Changing a nanobody against ribosomal protein bL21

The target is large ribosomal subunit protein bL21 from a Planctomycetota bacterium: MYAVIQDRNRQYKATAGERLTLDRAEHEVGATFEMPVLLVSDGATVKVGAPFVAGAKAVCKVVSHTRGDKITVGKFKRRKHMTNRRKGFRAELTVIEVVSINA

The starting binder is a 125-residue nanobody: AVQLQASGGGFVQPGGSLRLSCAASGFTGRITLMGWFRQAPGKEREFVSAILTELDDIYYADSVKGRFTISRDNSKNTVYLQMNSLRAEDTATYYCAAQALTYTGRYGYTLEMYWGQGTQVTVSS

A model of the two together, with the target as the first chain:
Amino acid sequence: MYAVIQDRNRQYKATAGERLTLDRAEHEVGATFEMPVLLVSDGATVKVGAPFVAGAKAVCKVVSHTRGDKITVGKFKRRKHMTNRRKGFRAELTVIEVVSINA
Amino acid sequence: AVQLQASGGGFVQPGGSLRLSCAASGFTGRITLMGWFRQAPGKEREFVSAILTELDDIYYADSVKGRFTISRDNSKNTVYLQMNSLRAEDTATYYCAAQALTYTGRYGYTLEMYWGQGTQVTVSS
């Protein structure tokens, strides 16, 4: 059984016991919170919400807050003199564990 | 304003085919789902089929699997439902639905459902 959840501008497939990496969330590490469910599937049947499945929730727990890998911004015309001109970006992220899907 | 224009309904004999289409316009947010629901007289509106556009997943109600096929055009603003091997129990008003994410308040985003006016499908001898 899995659910599709909406977090801000993204959709995720969620199964109990799996971890998801979200955009940085405001919850503290160790906090539990609920996310509304758009769709629940057991592989054979599907329940689709409009937009949310009534009475269905995904219970999640914050595992950690982290930052993504440092990325290089430099997709230039090639190997000009771009040697020391690199921008480091690291996305702010939150890792959660899907504790349960109550459908 | 937001509009979902559904067409393609009609009368057909059992075993026949129909193709529904639904054109979306006026959306300011990002469409995250397009699909079809139906409602027969005296029954609740039920899910038929949908495409989740970000995940690129397609879903069907069990009652229509193998007979109905959902698709969309390259613009992603029109969705189609090919209905084959139609049965009397498929008689219903078919509603196009869209789910869209718009920028607002509390989280900066709100998820809303939009519905078309419906098109009648009647399967009868």
């Amino acid at each position: 059984m899995y659910a599709v959840i909406q977090d801000r501008n993204r959709q995720y497939k969620a199964t109990a016991g799996e971890r998801l990496t979200l955009d940085r969330a405001e919850h503290e590490v160790g906090a539990t919170f609920e996310m509304p469910v758009l769709l629940v599937s057991d592989g054979a049947t599907v329940k689709v919400g409009a937009p949310f499945v009534a009475g269905a929730k995904a219970v999640c727990k914050v595992v950690s807050h982290t930052r993504g890998d440092k990325i290089t911004v430099g997709k230039f015309k090639r190997r000009k003199h771009m040697t020391n001109r690199r921008k480091g970006f690291r996305a702010e992220l939150t890792v959660i564990e899907v504790v349960s899907i109550n459908a | 304003a937001v509009q979902l224009q559904a067409s393609g309904g009609g009368f057909v004999q059992p075993g026949g085919s129909l193709r529904l289409s639904c054109a979306a316009s006026g959306f300011t947010g990002r469409i995250t789902l397009m699909g079809w629901f139906r409602q027969a007289p005296g029954k609740e509106r039920e899910f038929v089929s949908a495409i989740l556009t970000e995940l690129d997943d397609i879903y069907y109600a069990d009652s229509v699997k193998g007979r109905f096929t959902i698709s969309r055009d390259n613009s992603k603003n029109t969705v189609y439902l090919q209905m084959n091997s139609l049965r009397a129990e498929d008689t219903a008003t078919y509603y196009c639905a869209a789910q869209a994410l718009t920028y607002t308040g509390r989280y900066g985003y709100t998820l809303e459902m939009y519905w078309g006016q419906g098109t009648q499908v009647t399967v009868s001898s």

Every structure and binding outcome here is computed rather than measured. Numbering runs sequentially along each chain, not by an antibody scheme, and residues are the binder's unless assigned to the target.

The site has a largely nonpolar side and a polar side. On the first, framework F47 covers target V46 and V48, while Q99, L111 and M113 of CDR3 gather around target P51. On the second, R30, L101 and Y109 meet target N9, and D57 forms a salt bridge with target K13. CDR2 reaches both, with L52, L55 and Y59 spread over target Y2, V4, Q11 and L39. Each round alters the template, meaning the best design so far.

Round 1. M113A gives a worse predicted binder than the template. Methionine lies against target A50 and P51, and alanine offers much less nonpolar surface. That may be the cost here, but the variant has no reliable pose to confirm it.

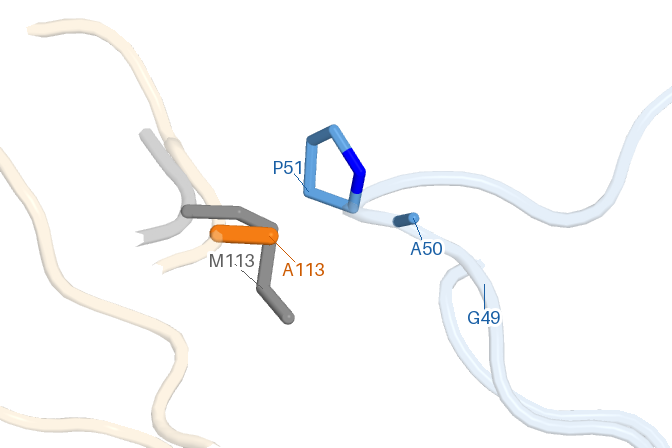
M113A near target G49, A50 and P51, with the old side chain gray, the new one orange and target residues blue. Here and below, any dashes link polar atoms that lie close in one sampled model; a bond that most other predictions lack is treated as absent in the text.

Round 2. If M113L is tested, it is predicted to come out far behind the template. Leucine is nonpolar like methionine, but branched and less flexible. Hydrophobicity alone seems insufficient beside target A50 and P51, though the complex is too uncertain to show why.

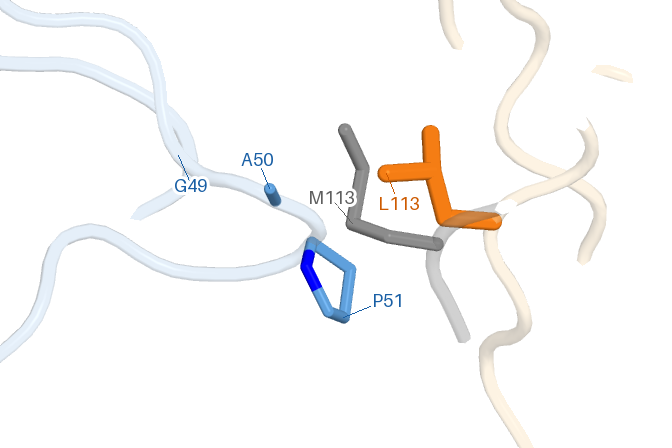
M113L beside target G49, A50 and P51.

Round 3. With L111F, the binder is expected to bind less avidly. The ring touches target Q6, L38, P51 and F52, just as leucine does. Despite gains elsewhere, R30 loses its hydrogen bond to the target N9 backbone and L55 leaves target V4, suggesting that the extra bulk shifts the fit.

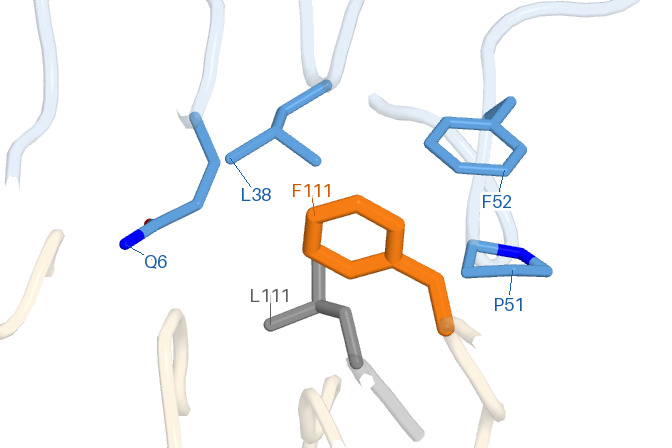
L111F among target Q6, L38, P51 and F52.

Round 4. On this prediction, T32K, L55T and Q99I together would weaken binding. They add charge near target Q11, shorten the side chain on target V4 and remove an amide beside target P51. No dependable pose emerges, and their effects cannot be separated.

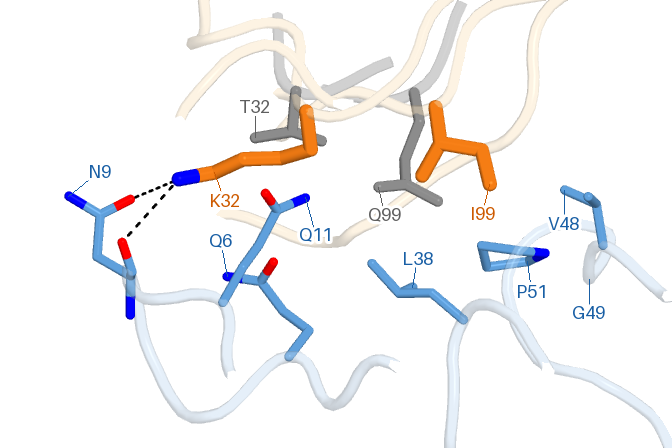
Q99I and T32K with target Q6, Q11, G49 and P51.

Round 5. The T32N variant is modelled as binding less tightly than the template. Asparagine rests against target Q11, which threonine only grazes, and Q99 gains a hydrogen bond to the target P51 backbone. These added contacts do not explain the decline.

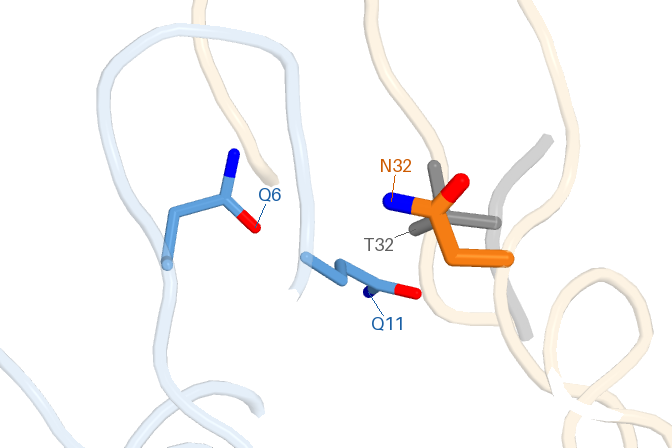
T32N beside target Q6 and Q11.

Round 6. Y109F gives about as good a predicted binder as the template, which stays in place. Without its hydroxyl, the ring keeps target N9 but lets go of target R8. The hydroxyl appears dispensable here.

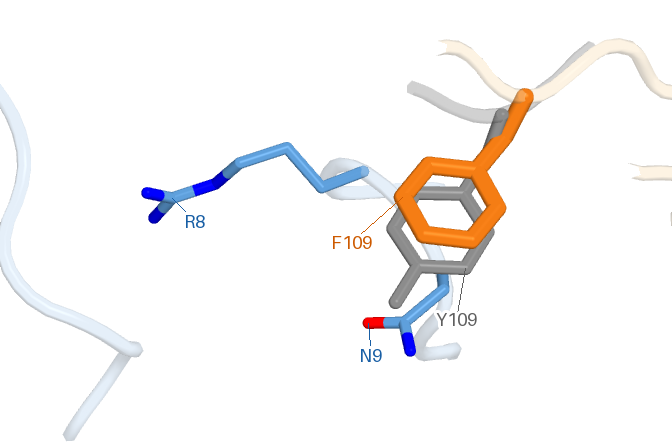
Y109F beside target R8 and N9.

Round 7. If T32V is tested, the prediction puts it ahead of the template. Replacing threonine's hydroxyl with a methyl preserves the branched shape. Valine settles against target Q6, and the backbones of V32, E54 and L55 gain hydrogen bonds to target Q11, although some packing elsewhere is lost. A small nonpolar group may be easier to bury here than threonine or asparagine. T32V enters the template.

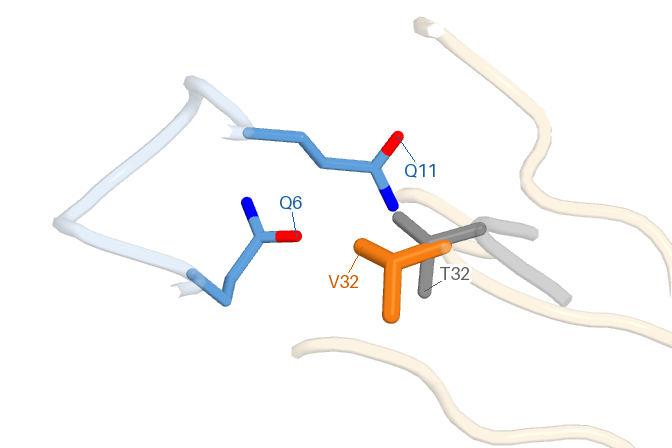
T32V beside target Q6 and Q11.

Round 8. With Y59I, L101W and E112W, the binder is expected to hold the target less avidly. I59 keeps target L39 but gives up target V46 and the hydrogen bond to target Y2. W101 reaches target Q6, while W112, like glutamate, only brushes target P51. V32 loses its packing on target Q6 and its bond to target Q11, which may contribute.

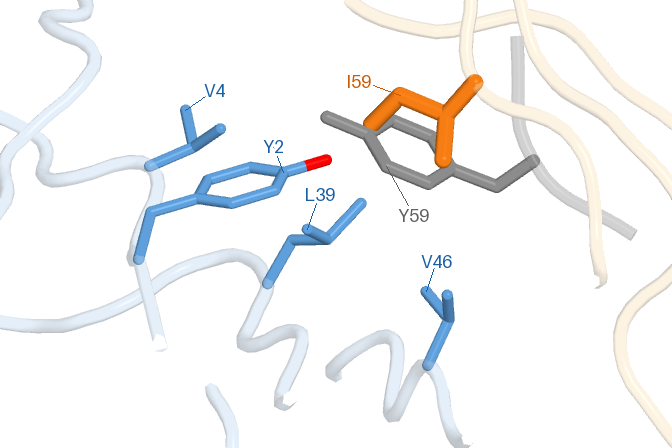
Y59I among target Y2, V4, L39 and V46.

Round 9. On this prediction, L55G would make binding far weaker. Leucine both leans on target Q11 and bonds to it through the backbone, whereas the glycine variant cannot be placed reliably. Removing the side chain probably sacrifices packing and loosens CDR2.

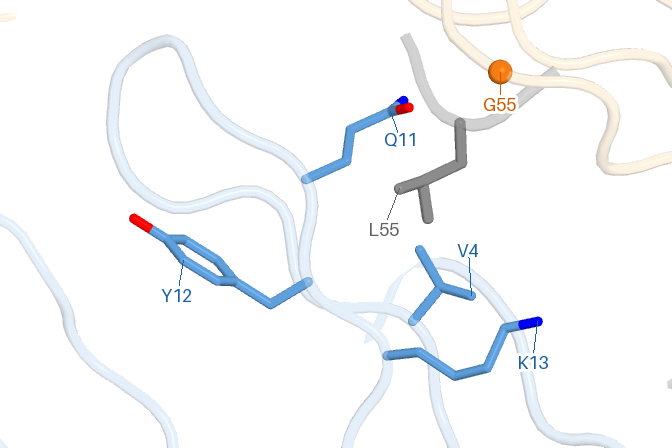
L55G, laid onto the earlier design's pose, near target V4, Q11, Y12 and K13.

Round 10. The variant with V32T, E54L and Y59F is computed to bind less tightly. T32 retains valine's contacts, but hydrogen bonds vanish between the position 54 side chain and target Q11, position 59 and target Y2, and Q99 and target G49. New contacts, including those at target Q6, apparently do not compensate.

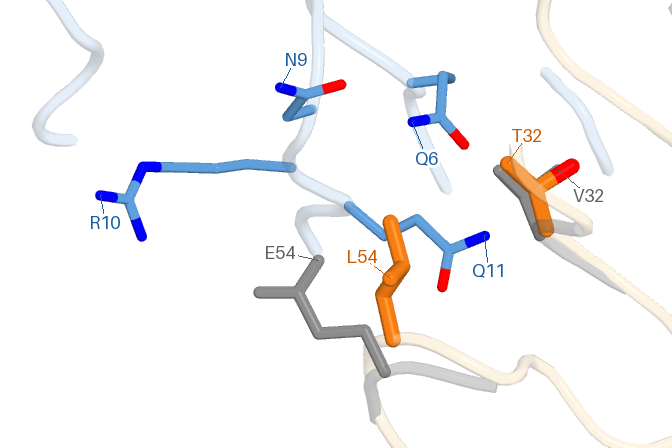
E54L and V32T with target Q6, N9, R10 and Q11.

Round 11. R30Y, D57W and L101Y give a far worse predicted binder, with no trustworthy pose. R30 and L101 hardly reach the target in the template, whereas D57 pairs with target K13. Losing that salt bridge is a plausible cause, but so is crowding by the new rings.

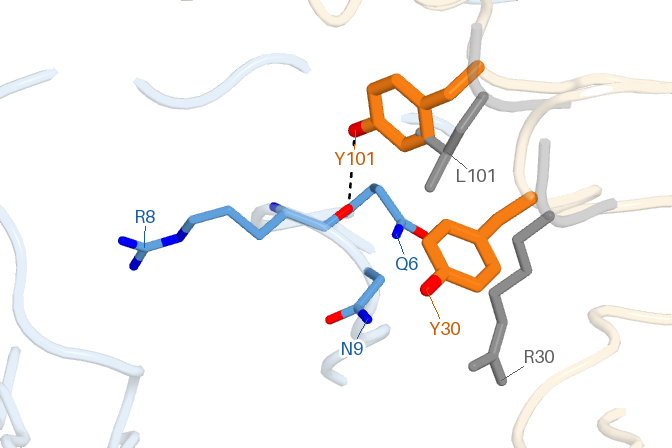
L101Y and R30Y near target Q6, R8 and N9.

Round 12. If R30S, Q99N and M113S are tested together, they are predicted to come out about level with the template. N99 keeps glutamine's hydrogen bonds to the target backbone at G49 and P51. S113 retains target A50 but loses target P51, S30 makes no lasting contact, and L33 picks up target V48. The changes are not kept.

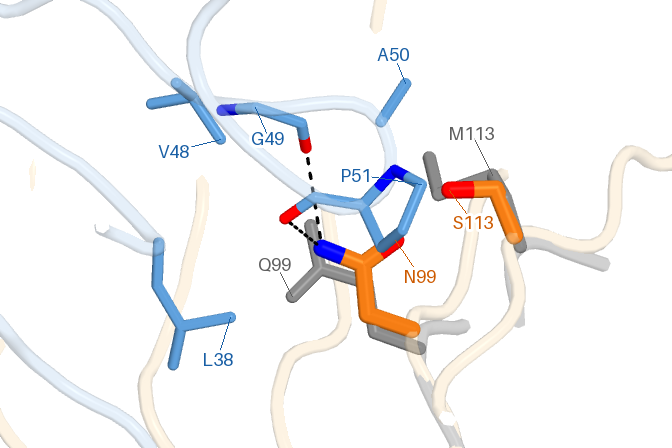
Q99N and M113S near target V48, G49, A50 and P51.

Round 13. With D57E, Q99N and Y109F, the binder is expected to bind more avidly. E57 preserves the salt bridge to target K13 with a longer reach, and F109 meets target R8 where tyrosine has no steady partner. N99 keeps the bond to target P51 but not to target G49. No single change can claim the gain, and all three enter the template.

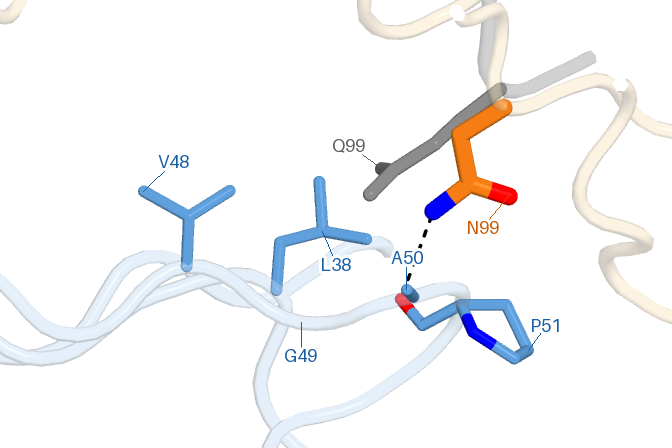
Q99N near target L38, V48, G49, A50 and P51.

Round 14. On this prediction, L111Y would make binding weaker. Tyrosine holds target Q6 and F52 but loses leucine's contact with target L38. Taken with L111F, this suggests that an aromatic ring is too bulky here.

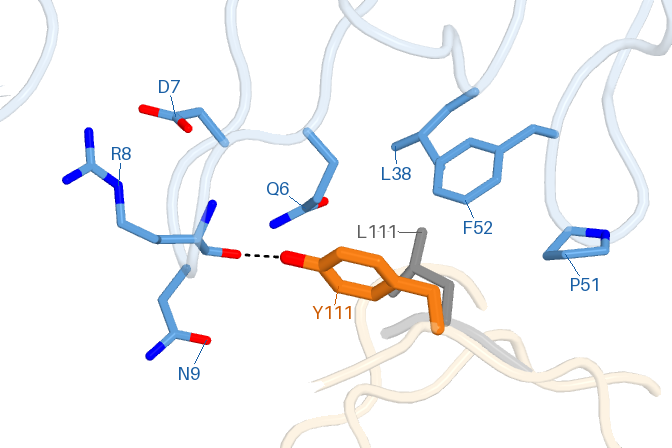
L111Y among target Q6, L38, P51 and F52.

Round 15. The variant with L52T, Y59W and F109W is modelled as binding far less tightly, and its pose is uncertain. Threonine offers less nonpolar surface to target V4 and L39, while the tryptophans enlarge the rings facing target V46 and R8. Either lost packing or crowding could be responsible.

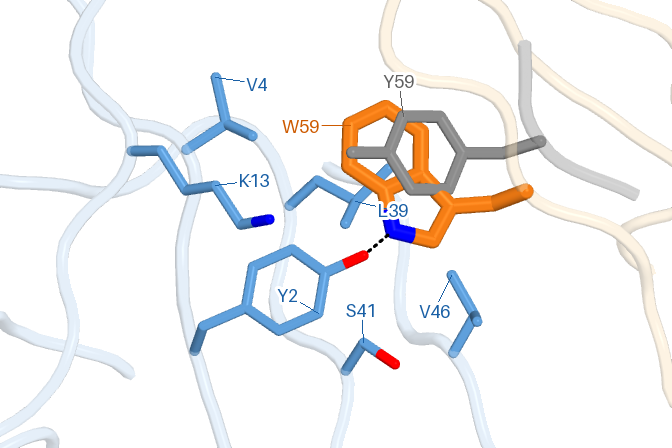
Y59W among target Y2, V4, K13, L39 and V46.

Round 16. Y103L, L111V and M113A give a better predicted binder than the template. L103 reaches target R8, where tyrosine has no stable contact. V111 trades target Q6 and L38 for target P51 while keeping target F52, and A113 still covers target A50 and P51. N99 regains the bond to target G49. Since M113A alone is unfavorable in round 1, its effect seems to depend on its neighbors. All three changes are carried forward.

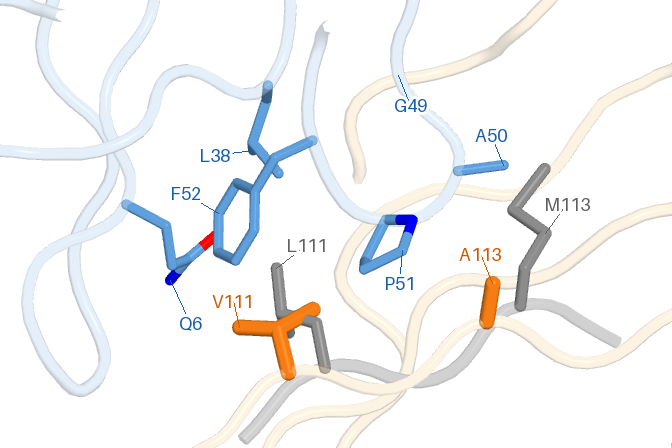
L111V and M113A with target Q6, L38, A50, P51 and F52.

Round 17. If L55I, Y59S and F109Y are tested, the prediction places them behind the template. I55 preserves leucine's contacts, and Y109 adds a hydrogen bond to the target Q6 backbone. However, the small S59 loses target L39 and Y107 leaves target R24, losses that may outweigh the gains.

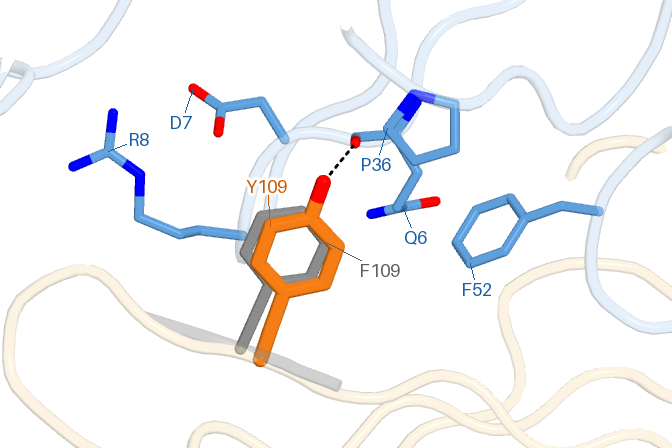
F109Y near target Q6, D7, R8, P36 and F52.

Round 18. With L33Y, E57A and F109I, the binder is expected to bind far less avidly. Y33 adds a hydrogen bond to the target G49 backbone, but A57 cannot pair with target K13. I109 loses target Q6 and D7, and L101 and L103 slip off target R8. The missing charge and reduced CDR3 packing are both likely contributors.

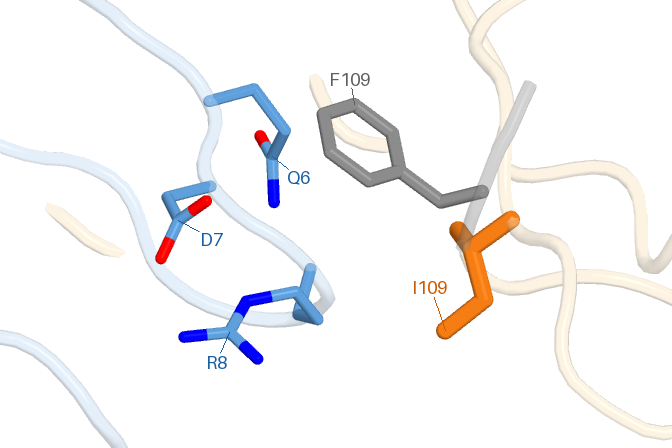
F109I beside target Q6, D7 and R8.

Round 19. On this prediction, E54S, R106K and A113M would weaken binding. S54 loses the backbone hydrogen bond to target Q11, and K106, though still positive, drops arginine's salt bridge to target E92. M113 touches the same target residues as alanine, while N99 loses its bond to target G49. The lost polar contacts may account for the decline.

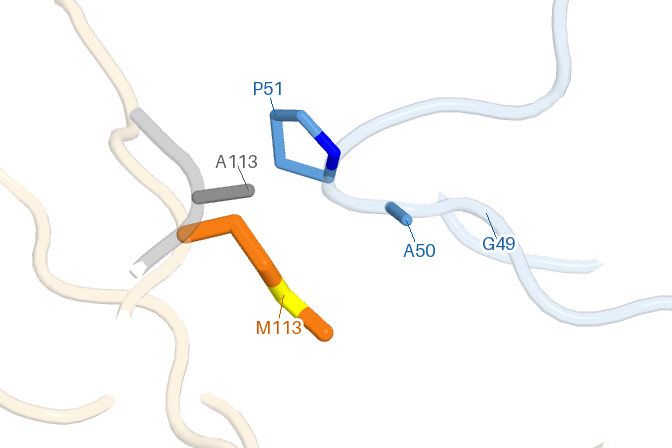
A113M beside target G49, A50 and P51.

The best design is the round 16 template, which carries T32V, D57E, Q99N, Y103L, Y109F, L111V and M113A and is predicted to bind far better than the start, with a confidently modelled interface.

Its sequence is: AVQLQASGGGFVQPGGSLRLSCAASGFTGRIVLMGWFRQAPGKEREFVSAILTELDEIYYADSVKGRFTISRDNSKNTVYLQMNSLRAEDTATYYCAANALTLTGRYGFTVEAYWGQGTQVTVSS

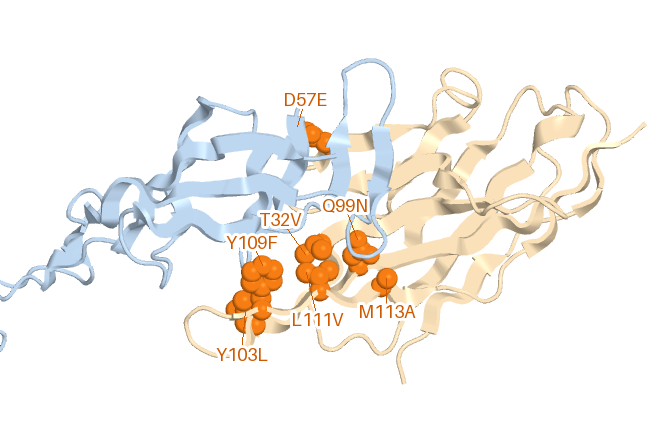
The final complex, with the target pale blue, the binder pale orange and side chains that differ from the start as orange spheres.

Along the target's strands, the predictions favor a small nonpolar residue at 32, the only gain isolated by a single change, and backbone hydrogen bonds from 32, 54 and 55 to target Q11. They also favor leucine at 52 and 55 over target V4, an acid at 57 facing target K13, and tyrosine at 59 over target L39 and V46. F47 covers target V46 and V48 but is never varied.

In CDR3, the favored combination has an amide at 99 for the target backbone at G49 and P51, leucines at 101 and 103 and phenylalanine at 109 around target R8, and arginine at 106 for target E92. Compact side chains at 111 and 113 fit against target A50, P51 and F52. Most of these preferences come from grouped changes and may depend on one another. The predictions discourage rings at 111, leucine at 113, glycine at 55, and combinations that remove the charge at 57 or replace Y59.